User: SicP, a chaperone from Vibrio, poses a mixed chemical problem: leucines and a methionine lie exposed on its strands, with polar and charged groups around them. A binder has to cover the greasy surface while accommodating those groups.

The target sequence is MNHELALNRIGEQLGLPLEFDQSNQCMLLLDSHLLVSIKPKSDRWDVTCLLTKVEPEHEHILLKQALLVNNKLNQIEAGYIYFEDNSKALLYVTRIKNVENTEEITTKLTEVINRYEELQSIFQSKELSNEDIVLLRGSEHGY

The starting minibinder, 63 residues long, is MELELTDEEIELIFLFLRANVEAGFLDSVVVEPSSNEDGEAYYVRISYSNRGKRQEVQVSVIR

Backbone model:
Amino acid sequence: MNHELALNRIGEQLGLPLEFDQSNQCMLLLDSHLLVSIKPKSDRWDVTCLLTKVEPEHEHILLKQALLVNNKLNQIEAGYIYFEDNSKALLYVTRIKNVENTEEITTKLTEVINRYEELQSIFQSKELSNEDIVLLRGSEHGY
Amino acid sequence: MELELTDEEIELIFLFLRANVEAGFLDSVVVEPSSNEDGEAYYVRISYSNRGKRQEVQVSVIR
């Protein structure tokens, strides 16, 4: 599939020209707080998103939460949460496969961004401060 | 017209870049940011060294 054509379609939806840079990636800052990196591979896009900086006082709770969410993400094959210990960052990492159809890629990227926003809401929620309450929030907590 | 990033946006960008390098999602680099420089209205360029070669990352800003 033509990766540049798919990225151009996404750029049209976002209202600006997009291209893969010299590092073979397209990095986006959306709404001042959503960071997304798109890397084209031969048969997929590798997508990485910034969930949150992990403060020391919250590390234990956030890492426990990440493990619980990873079980769900693995069950639905939607990627994983990665903790980078040197920078103290939680990342959402996923892949968009079957890049033969630009409409499908656009739809899948929208799904990834929506999930990214939901995950970011979970990991930046004040409700995670000292309690394990993610399971009590229900399904509409990340909007 | 210039694109100006807030201090918070700059901090997020560099956190993300560092995390990607440390995780191996981006090649090992020395980041030399020009985070306040932009000649275009919708992205910033950040220069870095990768395996002895200078490269750029473009961050497209959508508000």

How do they fit together?

Advisor: Every structure and outcome here is computed, and none is measured. The binder's first helix lays L12, I13, L15 and F16 against the target, while its third strand pairs with the backbone of target M27, L29 and D31. Each variant is compared with the baseline, the best design so far.

User: Tell me whether E37S leaves predicted binding better or worse.

Advisor: Neither; it looks about equal. This binder loop position makes no steady target contact as glutamate or serine, and the baseline stays.

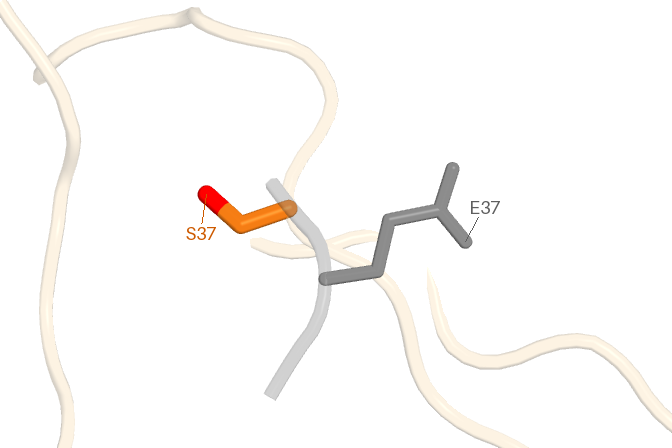
E37S, with no target residue near enough to draw; close-ups show old side chains gray, new ones orange and target residues blue. The close-ups each come from a single predicted structure, whose polar contacts are dashed; the description keeps to bonds found in a majority of the models.

User: Does N20S/E22H favor binding or disfavor it?

Advisor: The prediction disfavors it. Binder N20 grazes target T48, whereas S20 has no steady contact. Binder H22 still rests against target E84 and N86 but lacks the glutamate's hydrogen bond to N86, and the backbone of binder F25 loses its bond to target K39. These losses may outweigh new contacts around target L16 and P17.

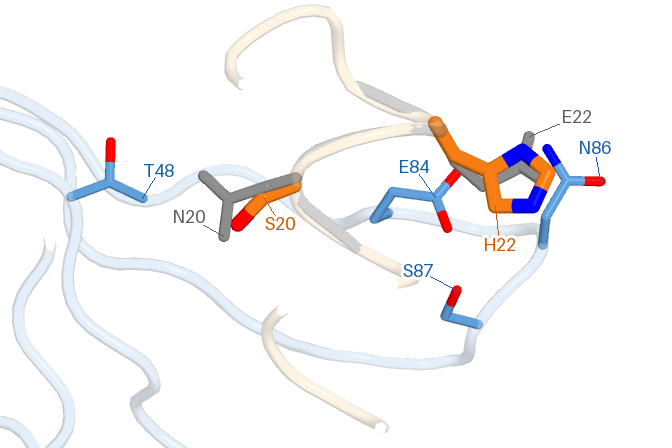
N20S/E22H with target T48, E84, N86 and S87.

User: Does the F16M/F25M variant still hold onto the target as well as before?

Advisor: Yes, about as well in the model, so the baseline stands. Binder M16 keeps much of the phenylalanine's packing, including target M27, L35 and L50, but loses S37 and L91. Binder M25 only brushes the surface where F25 lies against target T48, L91 and V93. A new hydrogen bond from binder N20 to target K39 may compensate.

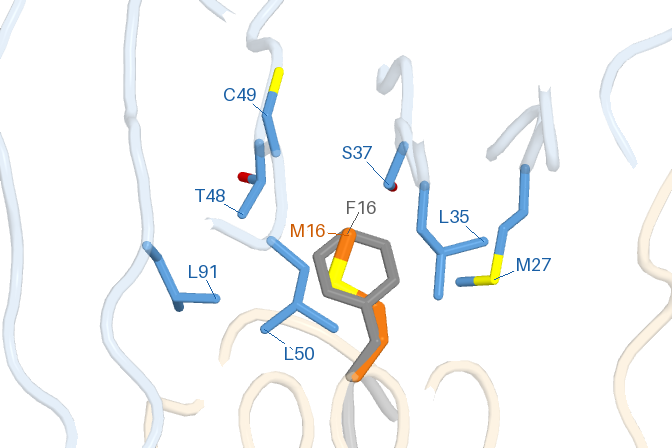
F16M with target M27, L35, S37, T48, C49, L50 and L91.

User: Should I expect E56M/V57R to boost binding?

Advisor: No, expect no change, although the pose shifts. Binder position 56 trades a backbone hydrogen bond to target S23 for packing against L14, L16, L28 and L30. Binder position 57 leaves target M27 and pairs with the backbone of L29. Gains and losses seem to cancel, and neither substitution is kept.

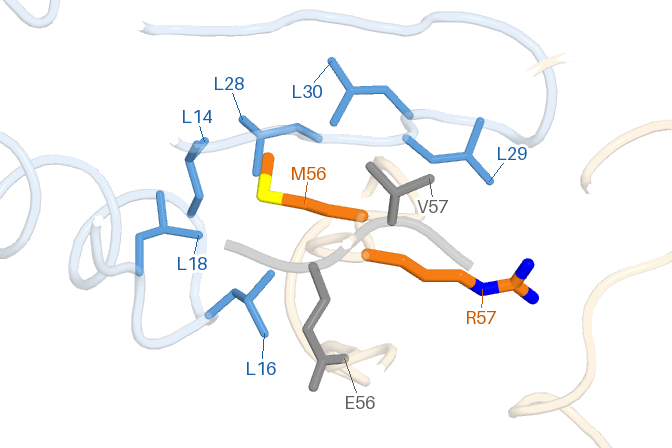
E56M/V57R with target L14, L16, L18, L28, L29 and L30, the old binder overlaid on the new pose.

User: Say whether Y48F/S60E raises binding.

Advisor: It doesn't; it lowers predicted binding. Binder F48 lacks the hydroxyl with which tyrosine can bond to target S23, and binder E60 loses the serine's backbone pairing with target M27 and L29. Disturbed strand pairing is a plausible cause, though either substitution could contribute.

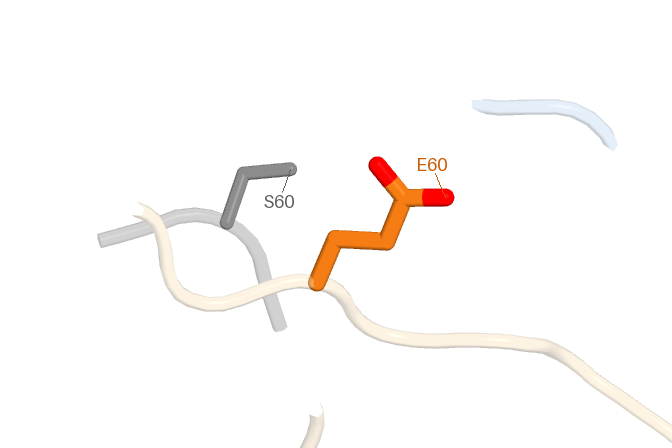
S60E, the old binder overlaid on the new pose, with no target residue near enough to draw.

User: Does L5Q/E9R make this a better binder?

Advisor: No, a far worse one by prediction. In the baseline, binder L5 skims target L29, while E9 lies against L29 and hydrogen-bonds to target S32. The variant cannot be placed reliably on the target, so its contacts are unknown.

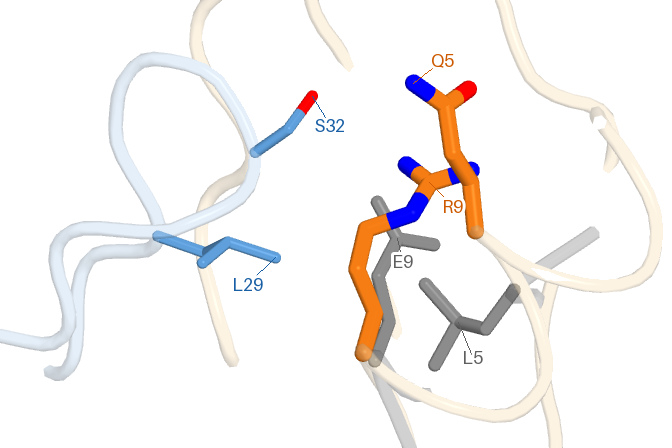
L5Q/E9R with target L29 and S32.

User: Does L17M/I62P leave binding better or worse than the baseline?

Advisor: Worse, as modelled. Binder position 17 touches target M27 either way. Binder I62 nestles against target L16 and L30 and pairs with the backbone of L29 and D31; P62 does neither. The pose shifts, and binder S47 now pairs with target M27 and L29. Proline has no backbone NH to donate, which probably unsettles the original pairing.

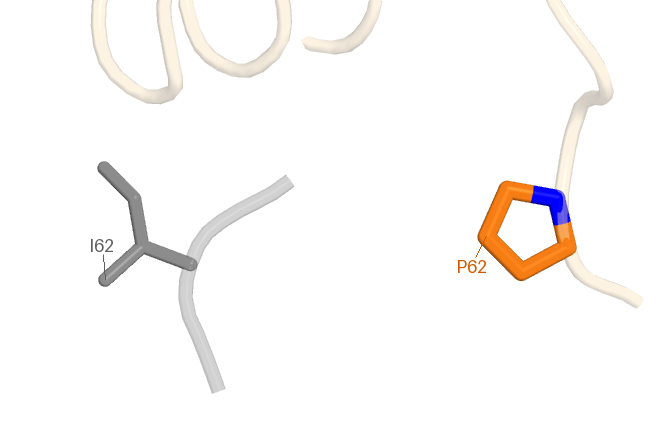
I62P, the old binder overlaid on the new pose, with no target residue near enough to draw.

User: Does E9K alone favor binding or disfavor it?

Advisor: It strongly disfavors predicted binding, leaving no dependable pose. This isolates binder position 9. The glutamate's fit against target L29 and S32 appears important, although a positive charge here might also disturb the binder itself.

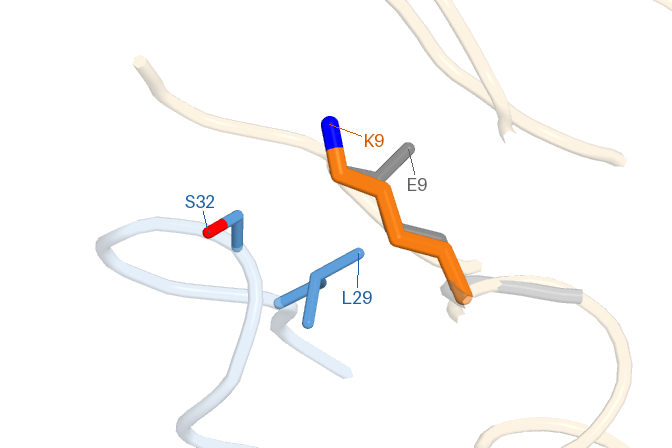
E9K with target L29 and S32.

User: Does the R18H/N50E variant hold on as well as before?

Advisor: Yes, and even better in the prediction, so it becomes the baseline. The contacts don't explain why. Binder H18 gives up the arginine's hydrogen bond to the backbone of target N86 and only grazes E84 and S87. Binder position 50, in the second strand, has no steady contact either way. Binder E22 no longer sits near the like charge of target E84, which might help, but it also loses its bond to N86.

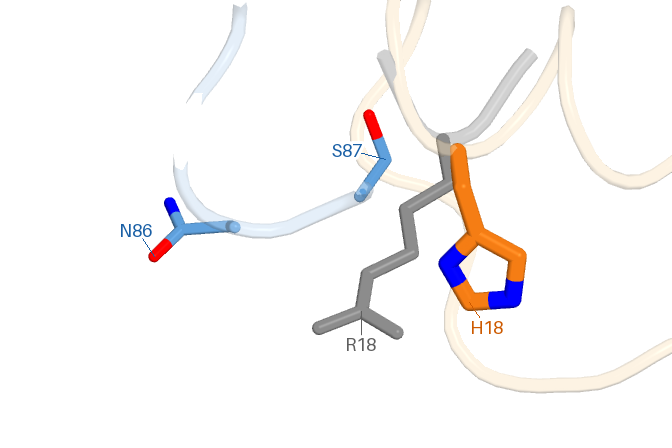
R18H with target N86 and S87.

User: Should I expect N20D to boost binding?

Advisor: Yes, a boost is predicted, and D20 joins the baseline. Where binder N20 merely brushes target T48, aspartate forms a salt bridge with target K39. A negative charge on a side chain of nearly the same size likely explains the gain, despite some lost packing at target V36 and L91.

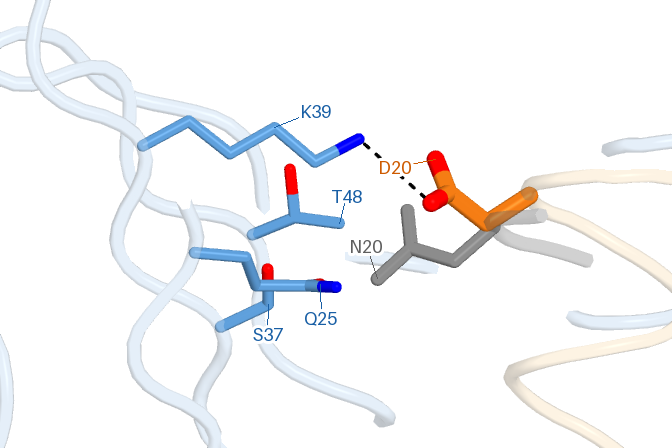
N20D with target Q25, S37, K39 and T48.

User: Say whether S60G/V61I raises binding.

Advisor: It doesn't; computed binding falls. Binder G60 keeps the backbone pairing with target M27 and L29, and I61 touches L29 as valine does, so the contacts offer no explanation. Glycine's flexibility may make the strand less stable.

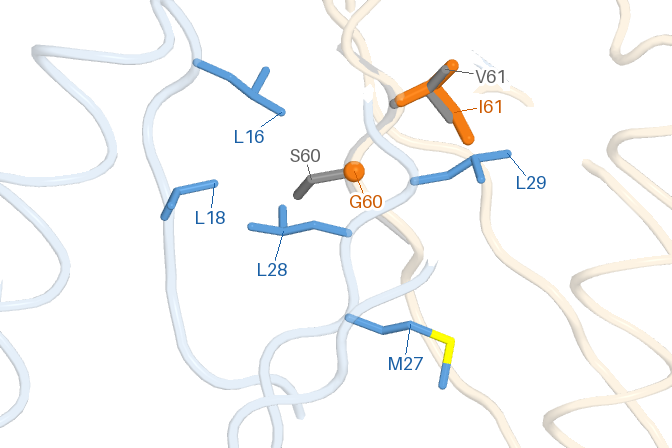
S60G/V61I with target L16, L18, M27, L28 and L29.

User: Does E9V/I62G make it a better binder?

Advisor: No, it is predicted to be much worse, with no trustworthy pose. Valine cannot reproduce binder E9's hydrogen bond to target S32, and glycine has no side chain to replace binder I62 against target L14, L16 and L30. Either loss could be responsible.

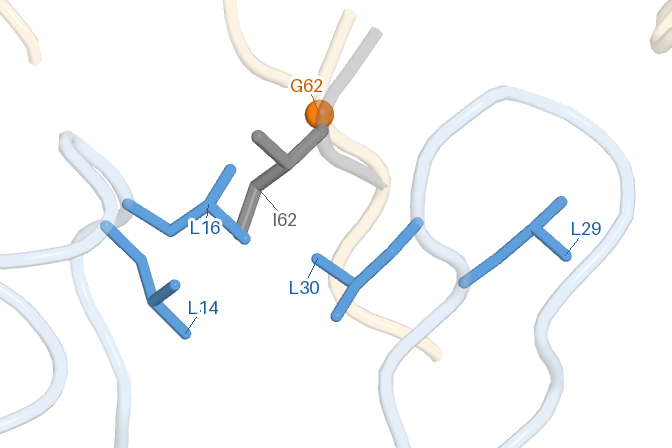
I62G with target L14, L16, L29 and L30.

User: Tell me whether L15A/R63Q leaves binding better or worse.

Advisor: Far worse in the model. Binder L15 sits against target L50, K53, S87 and A89, whereas alanine scarcely reaches the last two. The salt bridge from binder D20 to target K39 also disappears. Binder position 63 only skims target D31 and S32 in either form, so the missing leucine is the likelier cause, though it isn't isolated.

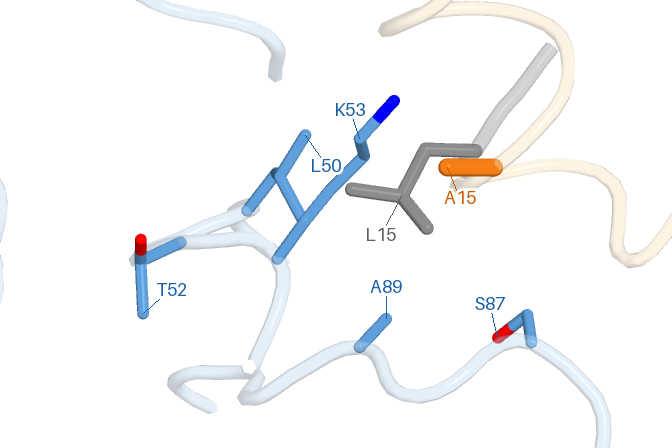
L15A with target L50, T52, K53, S87 and A89.

User: Does A41R/Q58R favor binding or disfavor it?

Advisor: The prediction favors it, and both substitutions enter the baseline. Binder R41 keeps the alanine's contact with target L16, adds G15 and hydrogen-bonds to the backbone of L14. Binder R58 retains a backbone hydrogen bond to target D21 and gains a salt bridge with E19. Arginine's reach and charge seem to suit this region, but the credit can't be divided.

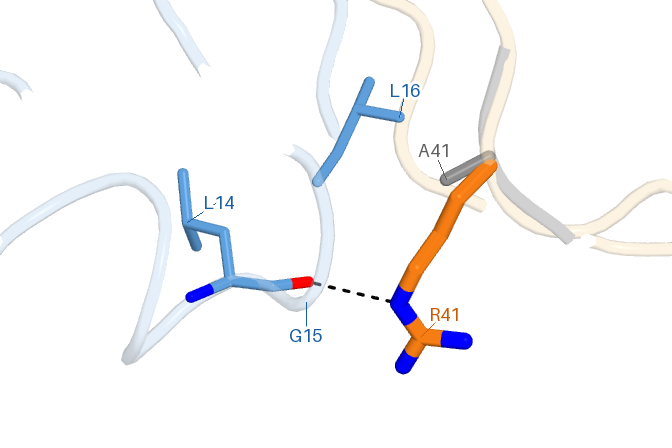
A41R with target L14, G15 and L16.

User: Does the E32R variant still hold on as well?

Advisor: No, it is expected to hold on less well. Neither residue at this binder loop position contacts the target steadily. Binder Y43 loses its packing against target P17, but the contacts give no direct explanation.

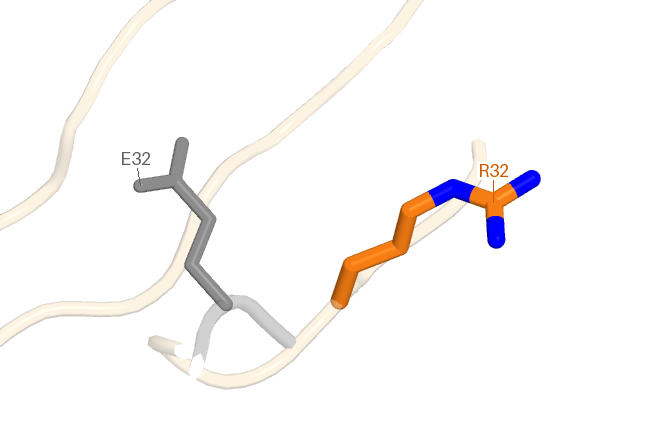
E32R, the old binder overlaid on the new pose, with no target residue near enough to draw.

User: Should I expect a boost from R41L/Y42A?

Advisor: No, expect a decline. Binder L41 loses the arginine's hydrogen bond to target L14 and its packing against G15 and L16. Binder position 42 only grazes L16 before and after. That points toward the lost arginine, although removing the tyrosine could also affect the binder's fold.

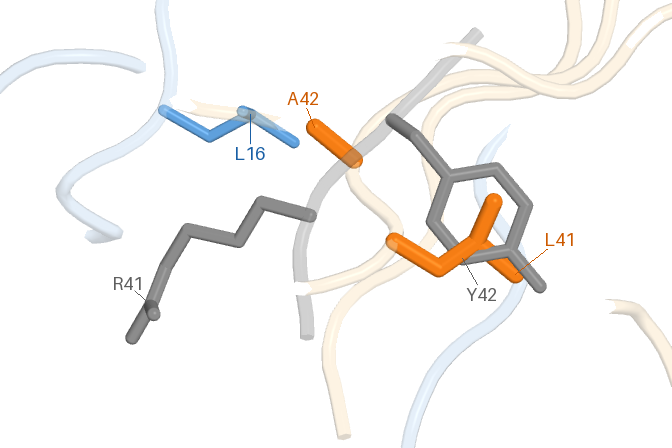
R41L/Y42A with target L16, the old binder overlaid on the new pose.

User: Say whether E37S raises binding on the current baseline.

Advisor: It doesn't; predicted binding is flat. This binder position again has no steady contact with either side chain, and E37 stays.

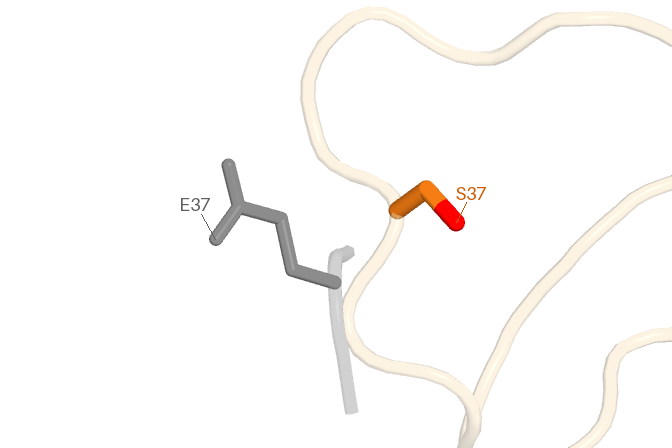
E37S, with no target residue near enough to draw.

User: Does N36D/K53R make this a better binder?

Advisor: No, a worse one, as computed. Binder positions 36, in a loop, and 53, in the third strand, lack steady target contacts before and after. Binder F16 gains packing against target L50, so the contacts leave the decline unexplained.

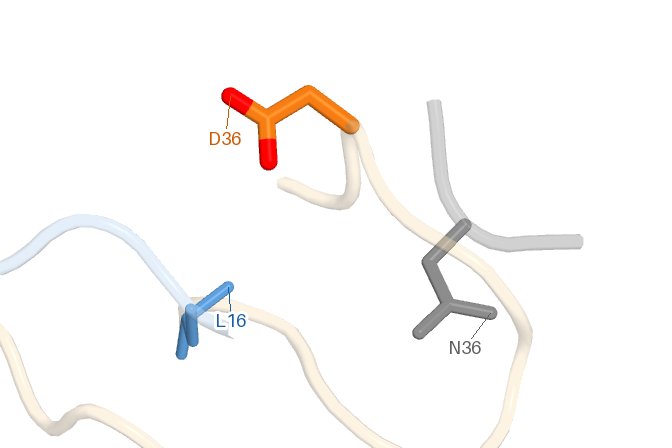
N36D with target L16, the old binder overlaid on the new pose.

User: Which design comes out best overall?

Advisor: The one carrying R18H/N20D/A41R/N50E/Q58R. It is predicted to bind far better than the start, with a confidently modelled interface.

Its sequence is MELELTDEEIELIFLFLHADVEAGFLDSVVVEPSSNEDGERYYVRISYSERGKRQEVRVSVIR

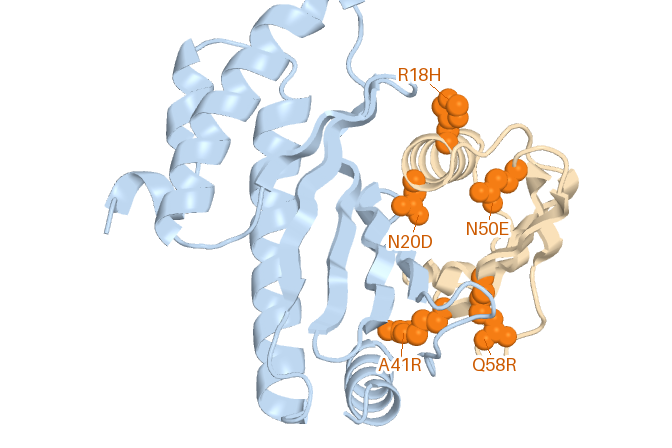
The whole final complex, target pale blue and binder pale orange, with side chains that differ from the start as orange spheres.

User: What does this target want from a binder?

Advisor: The predictions favor a hydrophobic helix face beside a paired strand. On the helix, binder L12, I13, L15 and F16 cover the surface around target M27, L35, L50 and L91. Position 15 appears to need leucine's bulk, while methionine seems tolerable at 16. On the strand, binder S60 and I62 pair with the backbone of target M27, L29 and D31, and the branched side chains of binder V57, V59 and I62 supply packing.

Around that core, the predictions favor matched polar partners: binder E9 with target S32, binder D20 with target K39 and, judged together, binder R41 with the backbone of target L14 and binder R58 with target E19.

They argue most directly against lysine at binder position 9 and, for unclear reasons, arginine at 32. Paired substitutions also warn against arginine or valine at 9, alanine at 15, leucine at 41, glycine or glutamate at 60, and proline or glycine at 62. Positions without target contacts can still change predicted binding, so they shouldn't be assumed free to vary.